# Designing a minibinder for a bacterial YbhB/YbcL protein

The target is a bacterial YbhB/YbcL family Raf kinase inhibitor-like protein.

Target sequence: MAFKLFSNAFSEGGWIPELHSCQGADLSPSLEWSGAPPETLSYALILEDPDAPAGTWCHWLLYDLGAKVQGLAQGYKPGSLGTSGTNDFGKPGYGGPCPPKGGPHRYFFKLHALATHTLGLPAGVKRAELLKALQGHVLAEARYMGRFERR

Starting minibinder: QKYRYFEDGEEITESEFIYDIHDEMYYYVRYELFGDDEDYDDEEEREEARERAREVYEEFVEDFYRDFDEGEVRNVEEYLQELKEKYRRNQ

Co-folded model of the target and the binder:
């Protein structure tokens, strides 16, 4: 079975609703996944925008999600499941799409199935530290992409 | 306490303010403060200028998150003016 990630809030490659953006309520969309390798002991989730001029903009870092977790409800709050890193807005948890005016950006939800129960990281790490900790532990990656454009 | 944020006379969210400040400072530091690639004839000088710009932008990012919770007025244009002056004087 293929490792798959999806959201009921928007289609693959489709438009992320304003509800989930910096121009709306800034709530994380619901996510569901299935088909992780049977060796999976935890998950890490990264939401990022590779289209930002200064380089990839990190919107969400979430790690140490237990192996039995198969989704996240809309409106994720830091401290509820897993451990939250610090996004590029300087806050724990989810920060929604927020591209500059002048065109849509792509937002990639990247879910990593990991061969370890924990990455051993404290809360509040930034993207580079999480990526370094993932090395050697990733069994599979699933991704789901949506677009958003500020008016 | 939450602040109200404005850009071009319209109210915007805190996330929009944060992102737009970072975007504008990137362009300022990369292309205005240290000049464009075309301002240099020597590849080594161009690489040095790009590296200095990257370092100054990273310094701005660190300073921004240390200092952001302070201040009363959150208009993008005014905030950018102060930032540009700060980093111009430091060079």
């Amino acid at each position: 079975m293929a490792f798959k990630l999806f959201s009921n809030a928007f289609s693959e490659g489709g438009w992320i609703p304003e509800l989930h953006s910096c121009q709306g309520a800034d709530l994380s969309p619901s996510l569901e996944w299935s088909g992780a390798p049977p060796e999976t002991l935890s998950y890490a989730l990264i939401l990022e925008d590779p289209d930002a001029p200064a380089g990839t903009w990190c919107h969400w870092l979430l790690y140490d999600l237990g192996a039995k977790v198969q989704g996240l409800a809309q409106g994720y709050k830091p401290g509820s499941l897993g451990t939250s890193g610090t996004n590029d807005f300087g806050k724990p948890g989810y920060g929604g799409p927020c591209p500059p005016k002048g065109g849509p950006h792509r937002y990639f939800f990247k879910l990593h199935a990991l061969a370890t129960h924990t990455l051993g990281l404290p809360a509040g790490v930034k993207r580079a530290e999480l990526l370094k900790a993932l090395q050697g532990h990733v069994l599979a990656e699933a991704r789901y992409m949506g677009r958003f454009e500020r008016r | 306490q939450k602040y109200r944020y404005f850009e071009d006379g319209e109210e915007i969210t805190e996330s929009e303010f944060i992102y737009d400040i970072h975007d504008e400072m990137y362009y300022y530091v990369r292309y205005e403060l240290f000049g464009d690639d075309e301002d240099y004839d020597d590849e080594e000088e161009r690489e040095e200028a790009r590296e200095r710009a990257r370092e100054v932008y990273e310094e701005f990012v660190e300073d921004f998150y240390r200092d952001f919770d302070e201040g009363e007025v959150r208009n993008v244009e005014e905030y950018l003016q102060e930032l540009k002056e700060k980093y111009r004087r430091n060079q």

Every structure and effect here is computed, with outcomes drawn from comparing predicted interfaces rather than from measurements.

## The first helix and the target's charged residues

The first variant carries p.Glu14Tyr and p.Glu16Thr in the binder's first helix. Glu14 forms a salt bridge with target Lys91. Glu16 lies against target Cys22, Cys98 and Arg150, hydrogen-bonds to Gln23 and pairs with Arg150's charge.

The modelled complex seems about as tightly bound as with the parent sequence (the best design so far), which stays in place. Tyr14 rests on Lys91 and hydrogen-bonds to the backbone of target Phe89, while Thr16 only grazes its neighbours. Binder Glu70 picks up a salt bridge to Lys91, and binder Tyr27 leaves target Pro53. The new polar contacts may offset the losses.

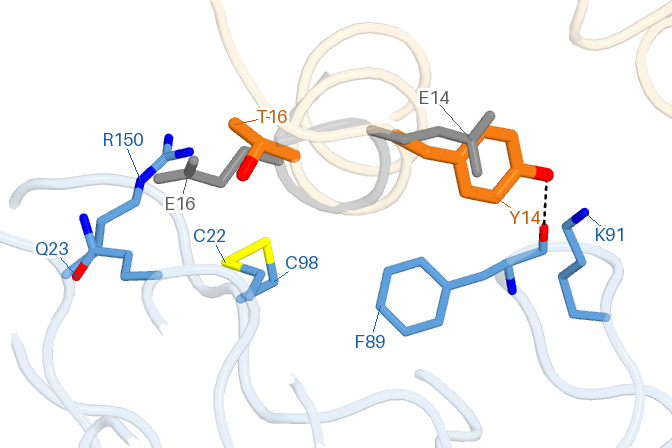
Mutations p.Glu14Tyr and p.Glu16Thr near target Gln23, Phe89, Lys91 and Arg150, with old side chains gray, new ones orange and target residues blue. Here and below, any dashes link polar atoms that lie close in one sampled model; only those that persist from model to model count as bonds in the text.

Next, p.Glu14Asp and p.Glu16Asp keep both charges but shorten the side chains that reach target Lys91 and Arg150. This variant is predicted to associate far less readily than the parent sequence and cannot be placed reliably on the target. Aspartate may fall short of those partners, and it is also less comfortable in a helix.

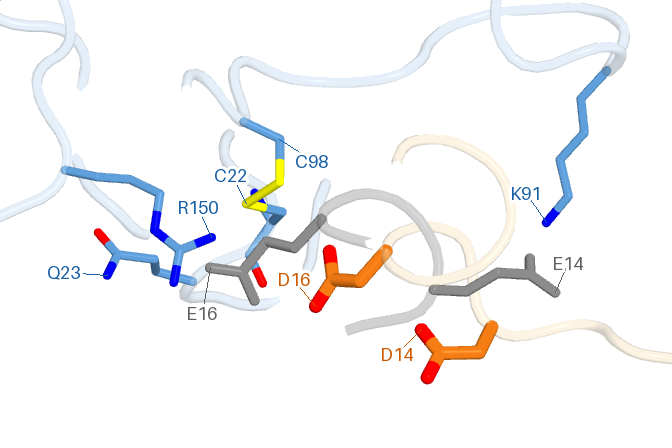
Mutations p.Glu14Asp and p.Glu16Asp near target Gln23, Lys91 and Arg150.

## The hydrophobic and proline-rich surface

The mutations p.Thr13Ile and p.Tyr19Arg come together. Binder Thr13, in a loop, hydrogen-bonds to the backbone of target Cys22, while Tyr19 sits against target Trp57, Cys98, Pro99 and Pro100. Honestly, the prediction looks like a big step backward, with no dependable binding arrangement. Isoleucine lacks threonine's hydroxyl, and arginine brings a charge to a largely nonpolar patch, so either could be responsible.

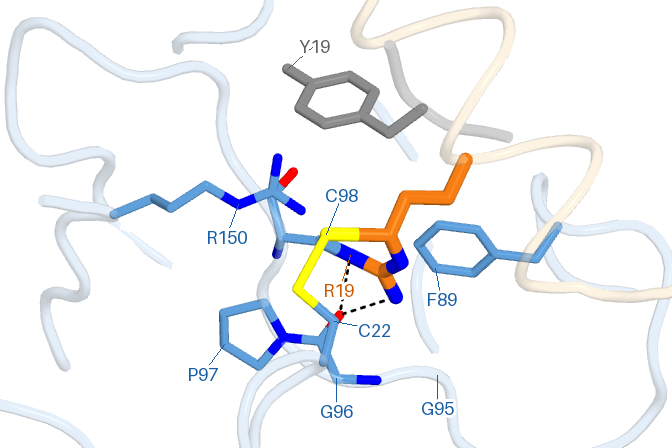
Mutation p.Tyr19Arg near target Cys22, Phe89, Cys98 and Arg150.

Farther along the helix, p.Tyr26Ala removes a ring that covers target Pro53 and Ala54. Relative to the parent sequence, it is predicted to be detrimental to binding, and the binder's position becomes uncertain. A methyl group probably covers too little of this loop.

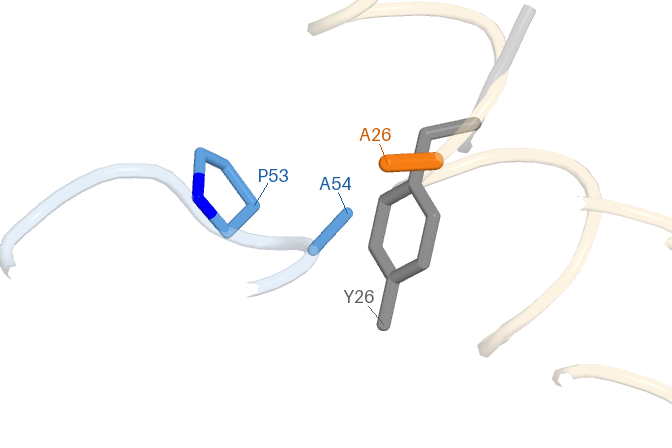
Mutation p.Tyr26Ala beside target Pro53 and Ala54.

The pair p.Ile18Leu and p.Tyr19Phe alters the binder residue touching target Phe89 and the one spanning Trp57, Cys98 and the neighbouring prolines. With these mutations, the predicted complex seems much more loosely bound, and no convincing geometry emerges. Both changes look conservative, moving a branch point and deleting a hydroxyl, and the contacts don't explain so large an effect.

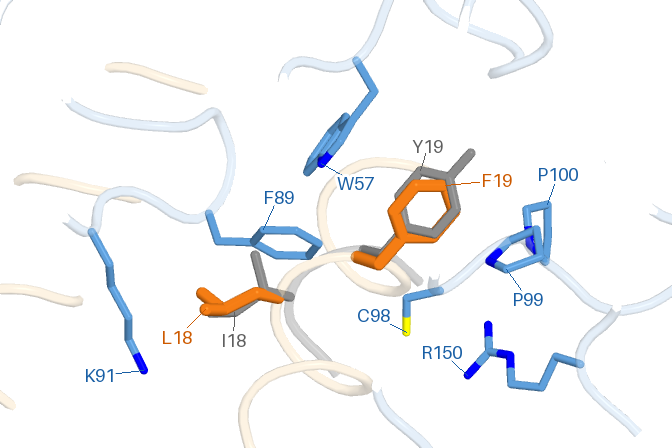
Mutations p.Ile18Leu and p.Tyr19Phe near target Trp57, Phe89, Cys98 and Pro100.

With p.Asp23Glu, a binder side chain that only brushes target Pro53 and Pro100 grows by one methylene. The variant is expected to associate less readily than the parent sequence, and its placement is unreliable. The longer acid may crowd the prolines, though such faint original contacts offer little evidence.

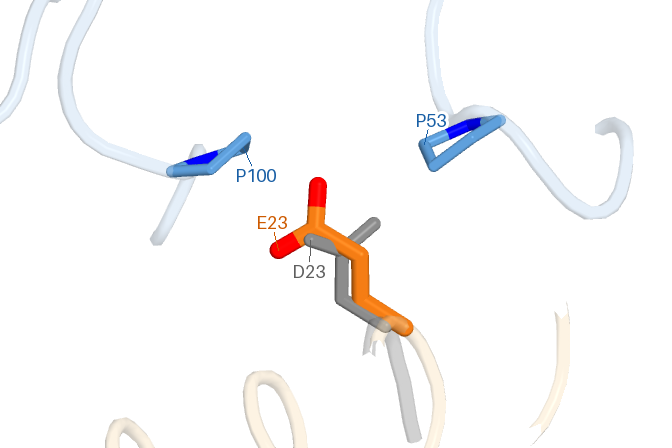
Mutation p.Asp23Glu near target Pro53 and Pro100.

The mutation p.Ile18Trp puts a double ring where the binder's isoleucine meets target Phe89. In the model, this mutant looks like a major setback, with no settled position on the target. The indole may be too bulky for the space beside Phe89.

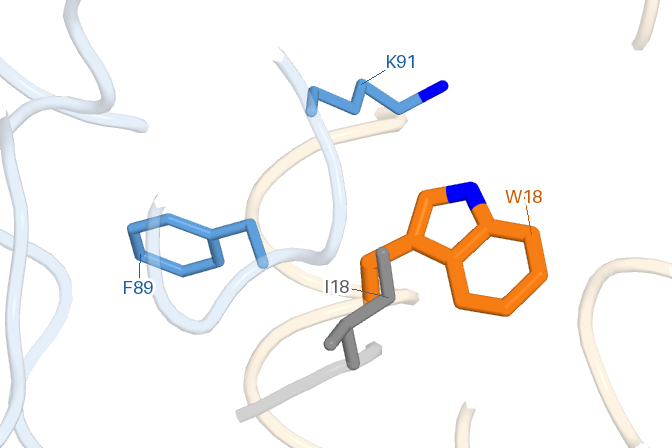
Mutation p.Ile18Trp near target Phe89 and Lys91.

Another variant replaces two binder tyrosines through p.Tyr19Gln and p.Tyr27Lys. Tyr19 contacts target Trp57, Cys98, Pro99 and Pro100, and Tyr27 leans on Pro53. The combination is predicted to benefit binding, and it becomes the parent sequence.

Gln19 lies against Trp57, Phe89 and Cys98, while Lys27 has no lasting target contact. Binder Thr13 loses its hydrogen bond, and binder Tyr65 leaves target Gly90. A slimmer residue at 19 may let the helix settle better, but the gain cannot be assigned to either mutation alone.

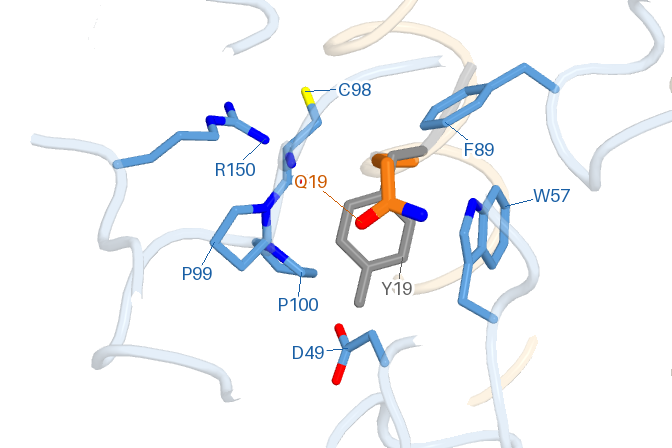
Mutation p.Tyr19Gln among target Trp57, Phe89, Cys98, Pro99 and Pro100.

## Around target Pro53, Ala54 and Trp57

The next mutations are p.Tyr26Trp, at the ring covering target Pro53 and Ala54, and p.Arg54Lys, at a position in the binder's second helix with no steady target contact. With both, the modelled complex seems more tightly bound, so they are carried forward. Trp26 keeps the same partners, and binder Lys54 just reaches target Ala54. Broader coverage by the indole would fit the earlier loss with alanine, although the lysine may contribute too.

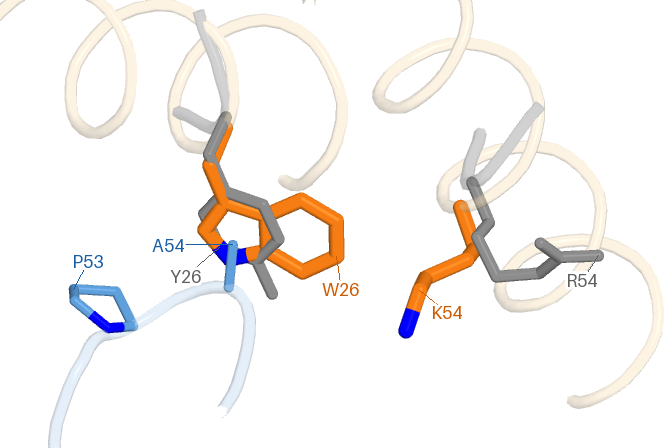
Mutations p.Tyr26Trp and p.Arg54Lys beside target Pro53 and Ala54.

The variant with p.His22Lys and p.Asp36Gly changes the binder histidine resting on target Trp57 and a loop residue with no regular target partner. It is predicted to associate much less readily than the parent sequence, with no trustworthy docking arrangement. Lysine may be a poor substitute for a flat ring against tryptophan, or glycine may loosen the binder's loop.

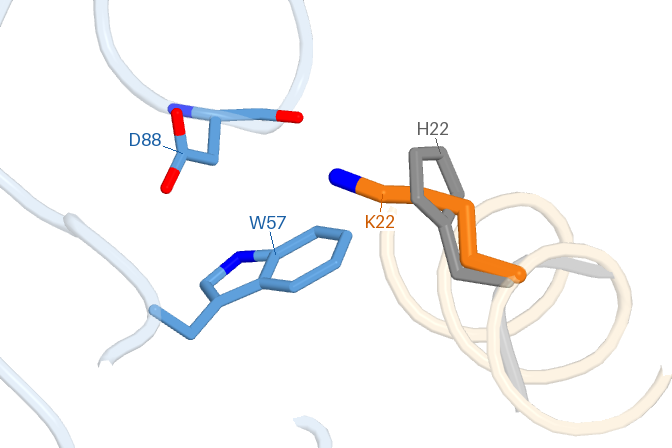
Mutation p.His22Lys near target Trp57 and Asp88, with the variant overlaid on the earlier design's pose.

## The glutamates facing Lys91 and Arg150

Here p.Glu14Asp is paired with p.Glu16Ile. Binder Glu14 bridges to target Lys91, while Glu16 engages Cys22, Gln23, Cys98 and Arg150. Honestly, this mutant looks like a large step backward in the prediction, which finds no clear way to seat it. Both variants containing Asp14 fare badly, making it a suspect, but isoleucine also gives up the polar contacts at 16.

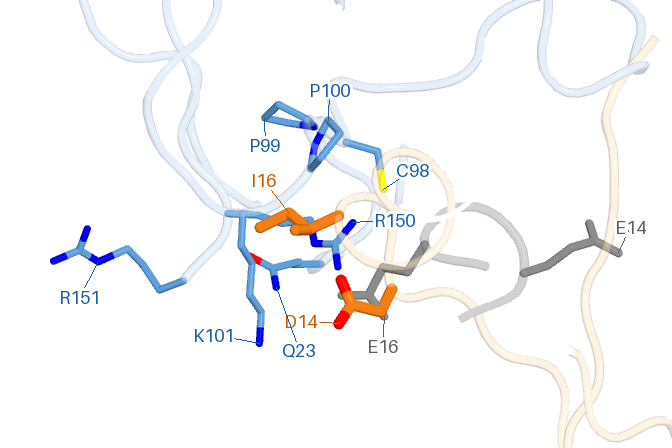
Mutations p.Glu14Asp and p.Glu16Ile near target Gln23, Cys98 and Arg150, with the variant overlaid on the earlier design's pose.

The same Glu16 changes again in p.Glu16Met, joined by p.Ile18Leu at a binder residue now touching target Trp57 as well as Phe89. Relative to the parent sequence, the pair is predicted to be roughly neutral for binding, and it is not kept.

Met16 lies along Cys22, Gln23, Cys98 and Arg150, so nonpolar contact may stand in for the salt bridge. Leu18 retains only Phe89, and binder Tyr65 loses its hydrogen bond to target Asp88. Leucine is thus tolerated here, which casts some suspicion on Phe19 in their earlier pairing, albeit in a different background.

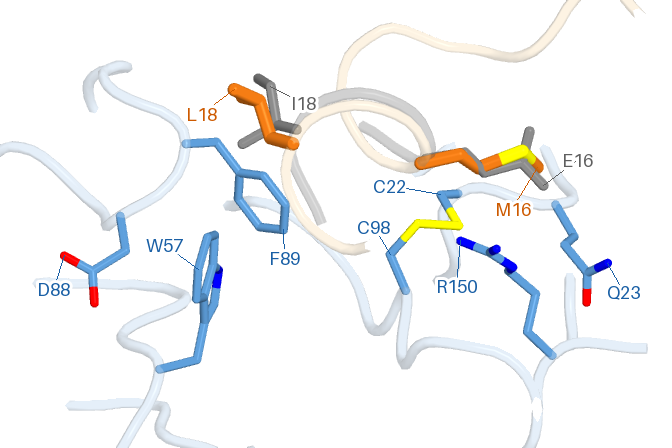
Mutations p.Glu16Met and p.Ile18Leu near target Cys22, Trp57, Phe89, Cys98 and Arg150.

## The second helix and the Phe89 loop

One variant combines p.Asp20Glu with p.Tyr65Met. Binder Asp20 forms a salt bridge with target Arg150. Tyr65, on the second helix, touches target Phe89 and hydrogen-bonds to the Asp88 backbone. With these mutations, the computed complex seems far more loosely bound, and its geometry is uncertain. The longer acid could misalign the salt bridge, or the loss of tyrosine could matter.

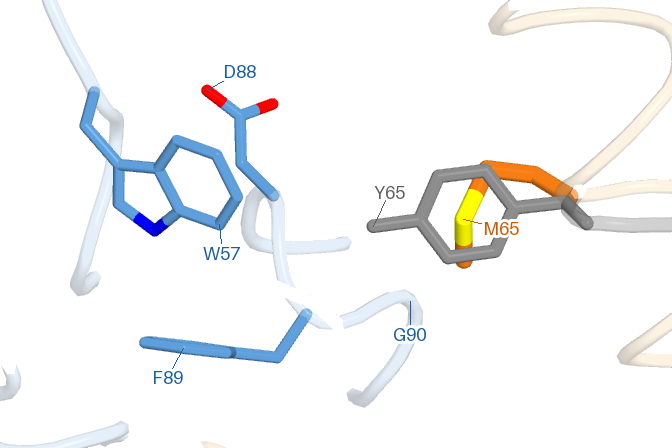
Mutation p.Tyr65Met near target Trp57, Asp88, Phe89 and Gly90.

Now p.Tyr65Met comes alone, replacing that same ring beside target Asp88 and Phe89. This variant is predicted to associate more readily than the parent sequence and takes its place. Met65 only skims target Phe89 and Gly90, so new contacts don't explain the gain, though a flexible side chain may ease the fit. The comparison also points to p.Asp20Glu as the damaging mutation in the previous pair.

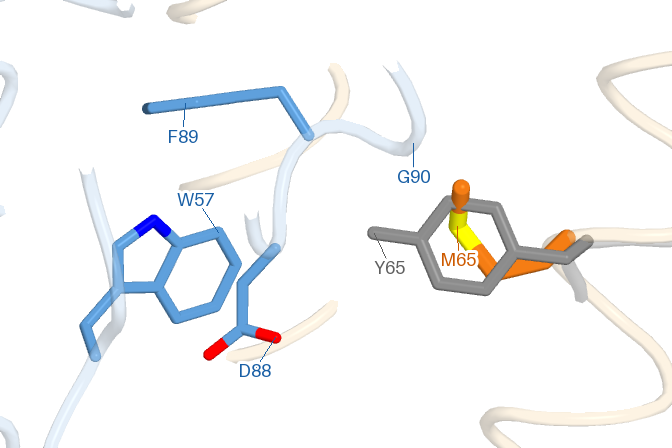
Mutation p.Tyr65Met on its own, near target Asp88, Phe89 and Gly90.

Then come p.Glu7Ala, in a binder loop without steady target contact, and p.Met65Asn, at the methionine lightly touching target Phe89 and Gly90. As modelled, this mutant looks like a substantial step backward. Neither new residue holds on to the target, and binder Gln19 shifts from target Pro100 to Phe89. Short, polar asparagine may suit this helical site poorly, but an effect of Ala7 cannot be excluded.

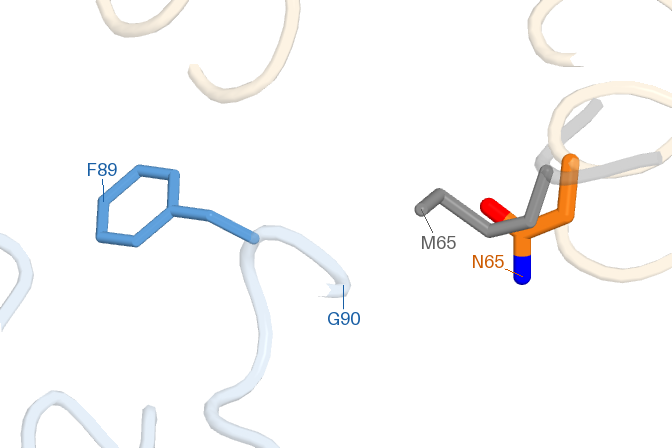
Mutation p.Met65Asn near target Phe89 and Gly90.

## The middle of the first helix

The mutations p.Asp20Gly and p.Asp23Leu remove two binder acids, the first paired with target Arg150 and the second now resting on Pro100. They are predicted to be strongly detrimental to binding, leaving no credible placement. Glycine forfeits the salt bridge and tends to weaken helices, while leucine may crowd the proline.

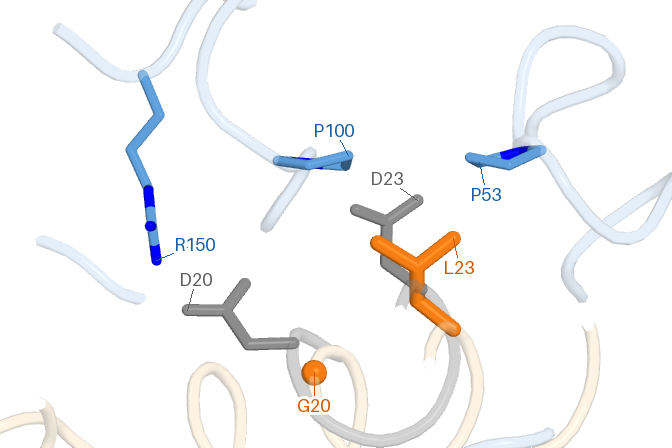
Mutations p.Asp20Gly and p.Asp23Leu near target Pro53, Pro100 and Arg150.

The mutation p.Gln19Asn shortens the binder amide that currently touches target Trp57, Cys98 and Pro100. With it, the predicted complex seems much more loosely bound and has no well-defined arrangement. Since the amide is retained, the loss probably reflects shorter reach or asparagine's weaker preference for helices.

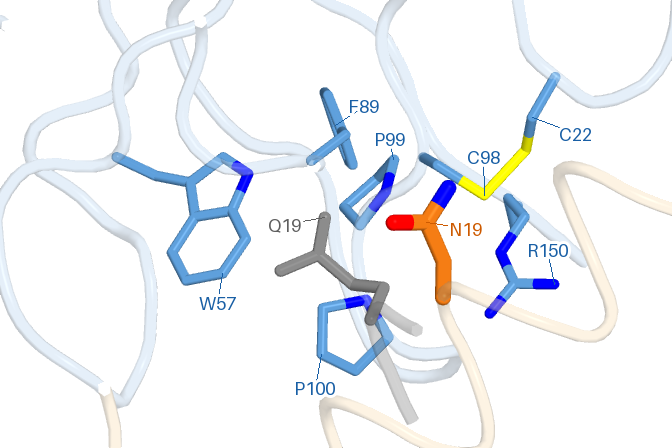
Mutation p.Gln19Asn among target Trp57, Phe89, Cys98 and Pro100.

The pair p.Ser15Tyr and p.Gln19Met enlarges the binder serine against target Phe89 and removes the amide beside Trp57, Cys98 and Pro100. The variant is expected to associate far less readily than the parent sequence. Yet Tyr15 reaches target Asp26, Phe89 and Lys91, and Met19 keeps glutamine's partners while adding Phe89. Extra contacts evidently need not help, and the cause may be tyrosine's bulk or the missing amide.

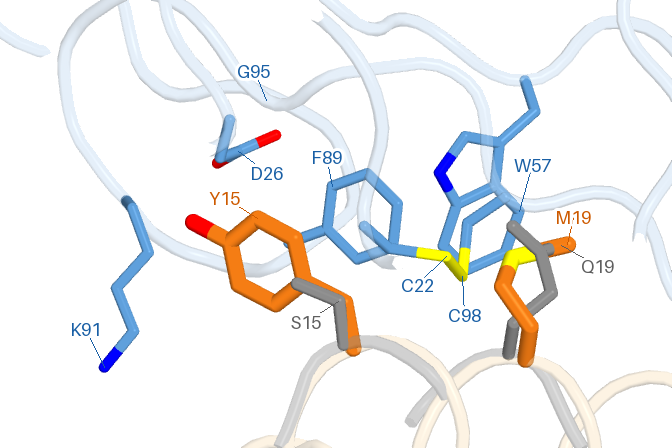
Mutations p.Ser15Tyr and p.Gln19Met near target Asp26, Trp57, Phe89, Lys91 and Cys98.

## What this target wants from a binder

The best design carries p.Tyr19Gln, p.Tyr26Trp, p.Tyr27Lys, p.Arg54Lys and p.Tyr65Met. It is predicted to bind far better than the starting design, with a confidently modelled interface.

Final sequence: QKYRYFEDGEEITESEFIQDIHDEMWKYVRYELFGDDEDYDDEEEREEARERAKEVYEEFVEDFMRDFDEGEVRNVEEYLQELKEKYRRNQ

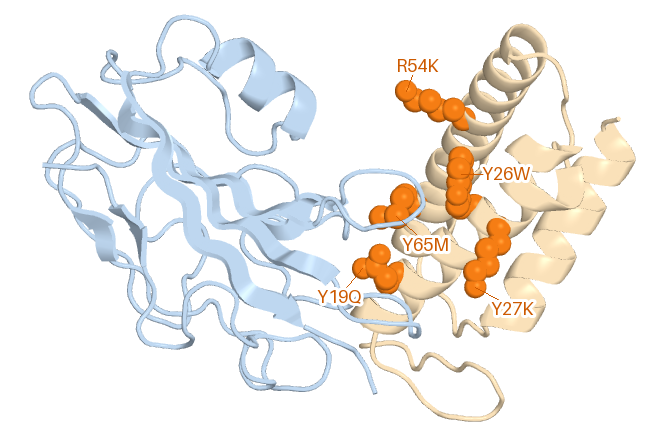
The whole final complex, with the target pale blue, the binder pale orange and side chains that differ from the start shown as orange spheres.

The predictions favor an interface carried mainly by the binder's first helix. Its Ser15, Ile18, Gln19 and His22 cover the target patch formed by Trp57, Phe89, Cys98 and Pro100. The preferred combination is a small residue at 15, a medium aliphatic one at 18, glutamine at 19 and a ring at 22. Position 26 favors a large aromatic over target Pro53 and Ala54, with binder Tyr57 also touching Ala54. At 65, methionine is preferred to tyrosine despite its slight contact.

Acids complete the modelled interface: binder Glu14 pairs with target Lys91, Glu16 and Asp20 pair with Arg150, and Asp23 rests on Pro100. The glutamates can be replaced in some combinations without a predicted loss, while the aspartates are best left at their present length.

The clearest things to avoid are tryptophan at 18, asparagine at 19, glutamate at 20 or 23, and alanine at 26. Aspartate at 14, tyrosine at 15 and asparagine at 65 are also suspect, though seen only alongside other mutations. Overall, the predictions favor side chains of the right length and shape over simply adding contacts.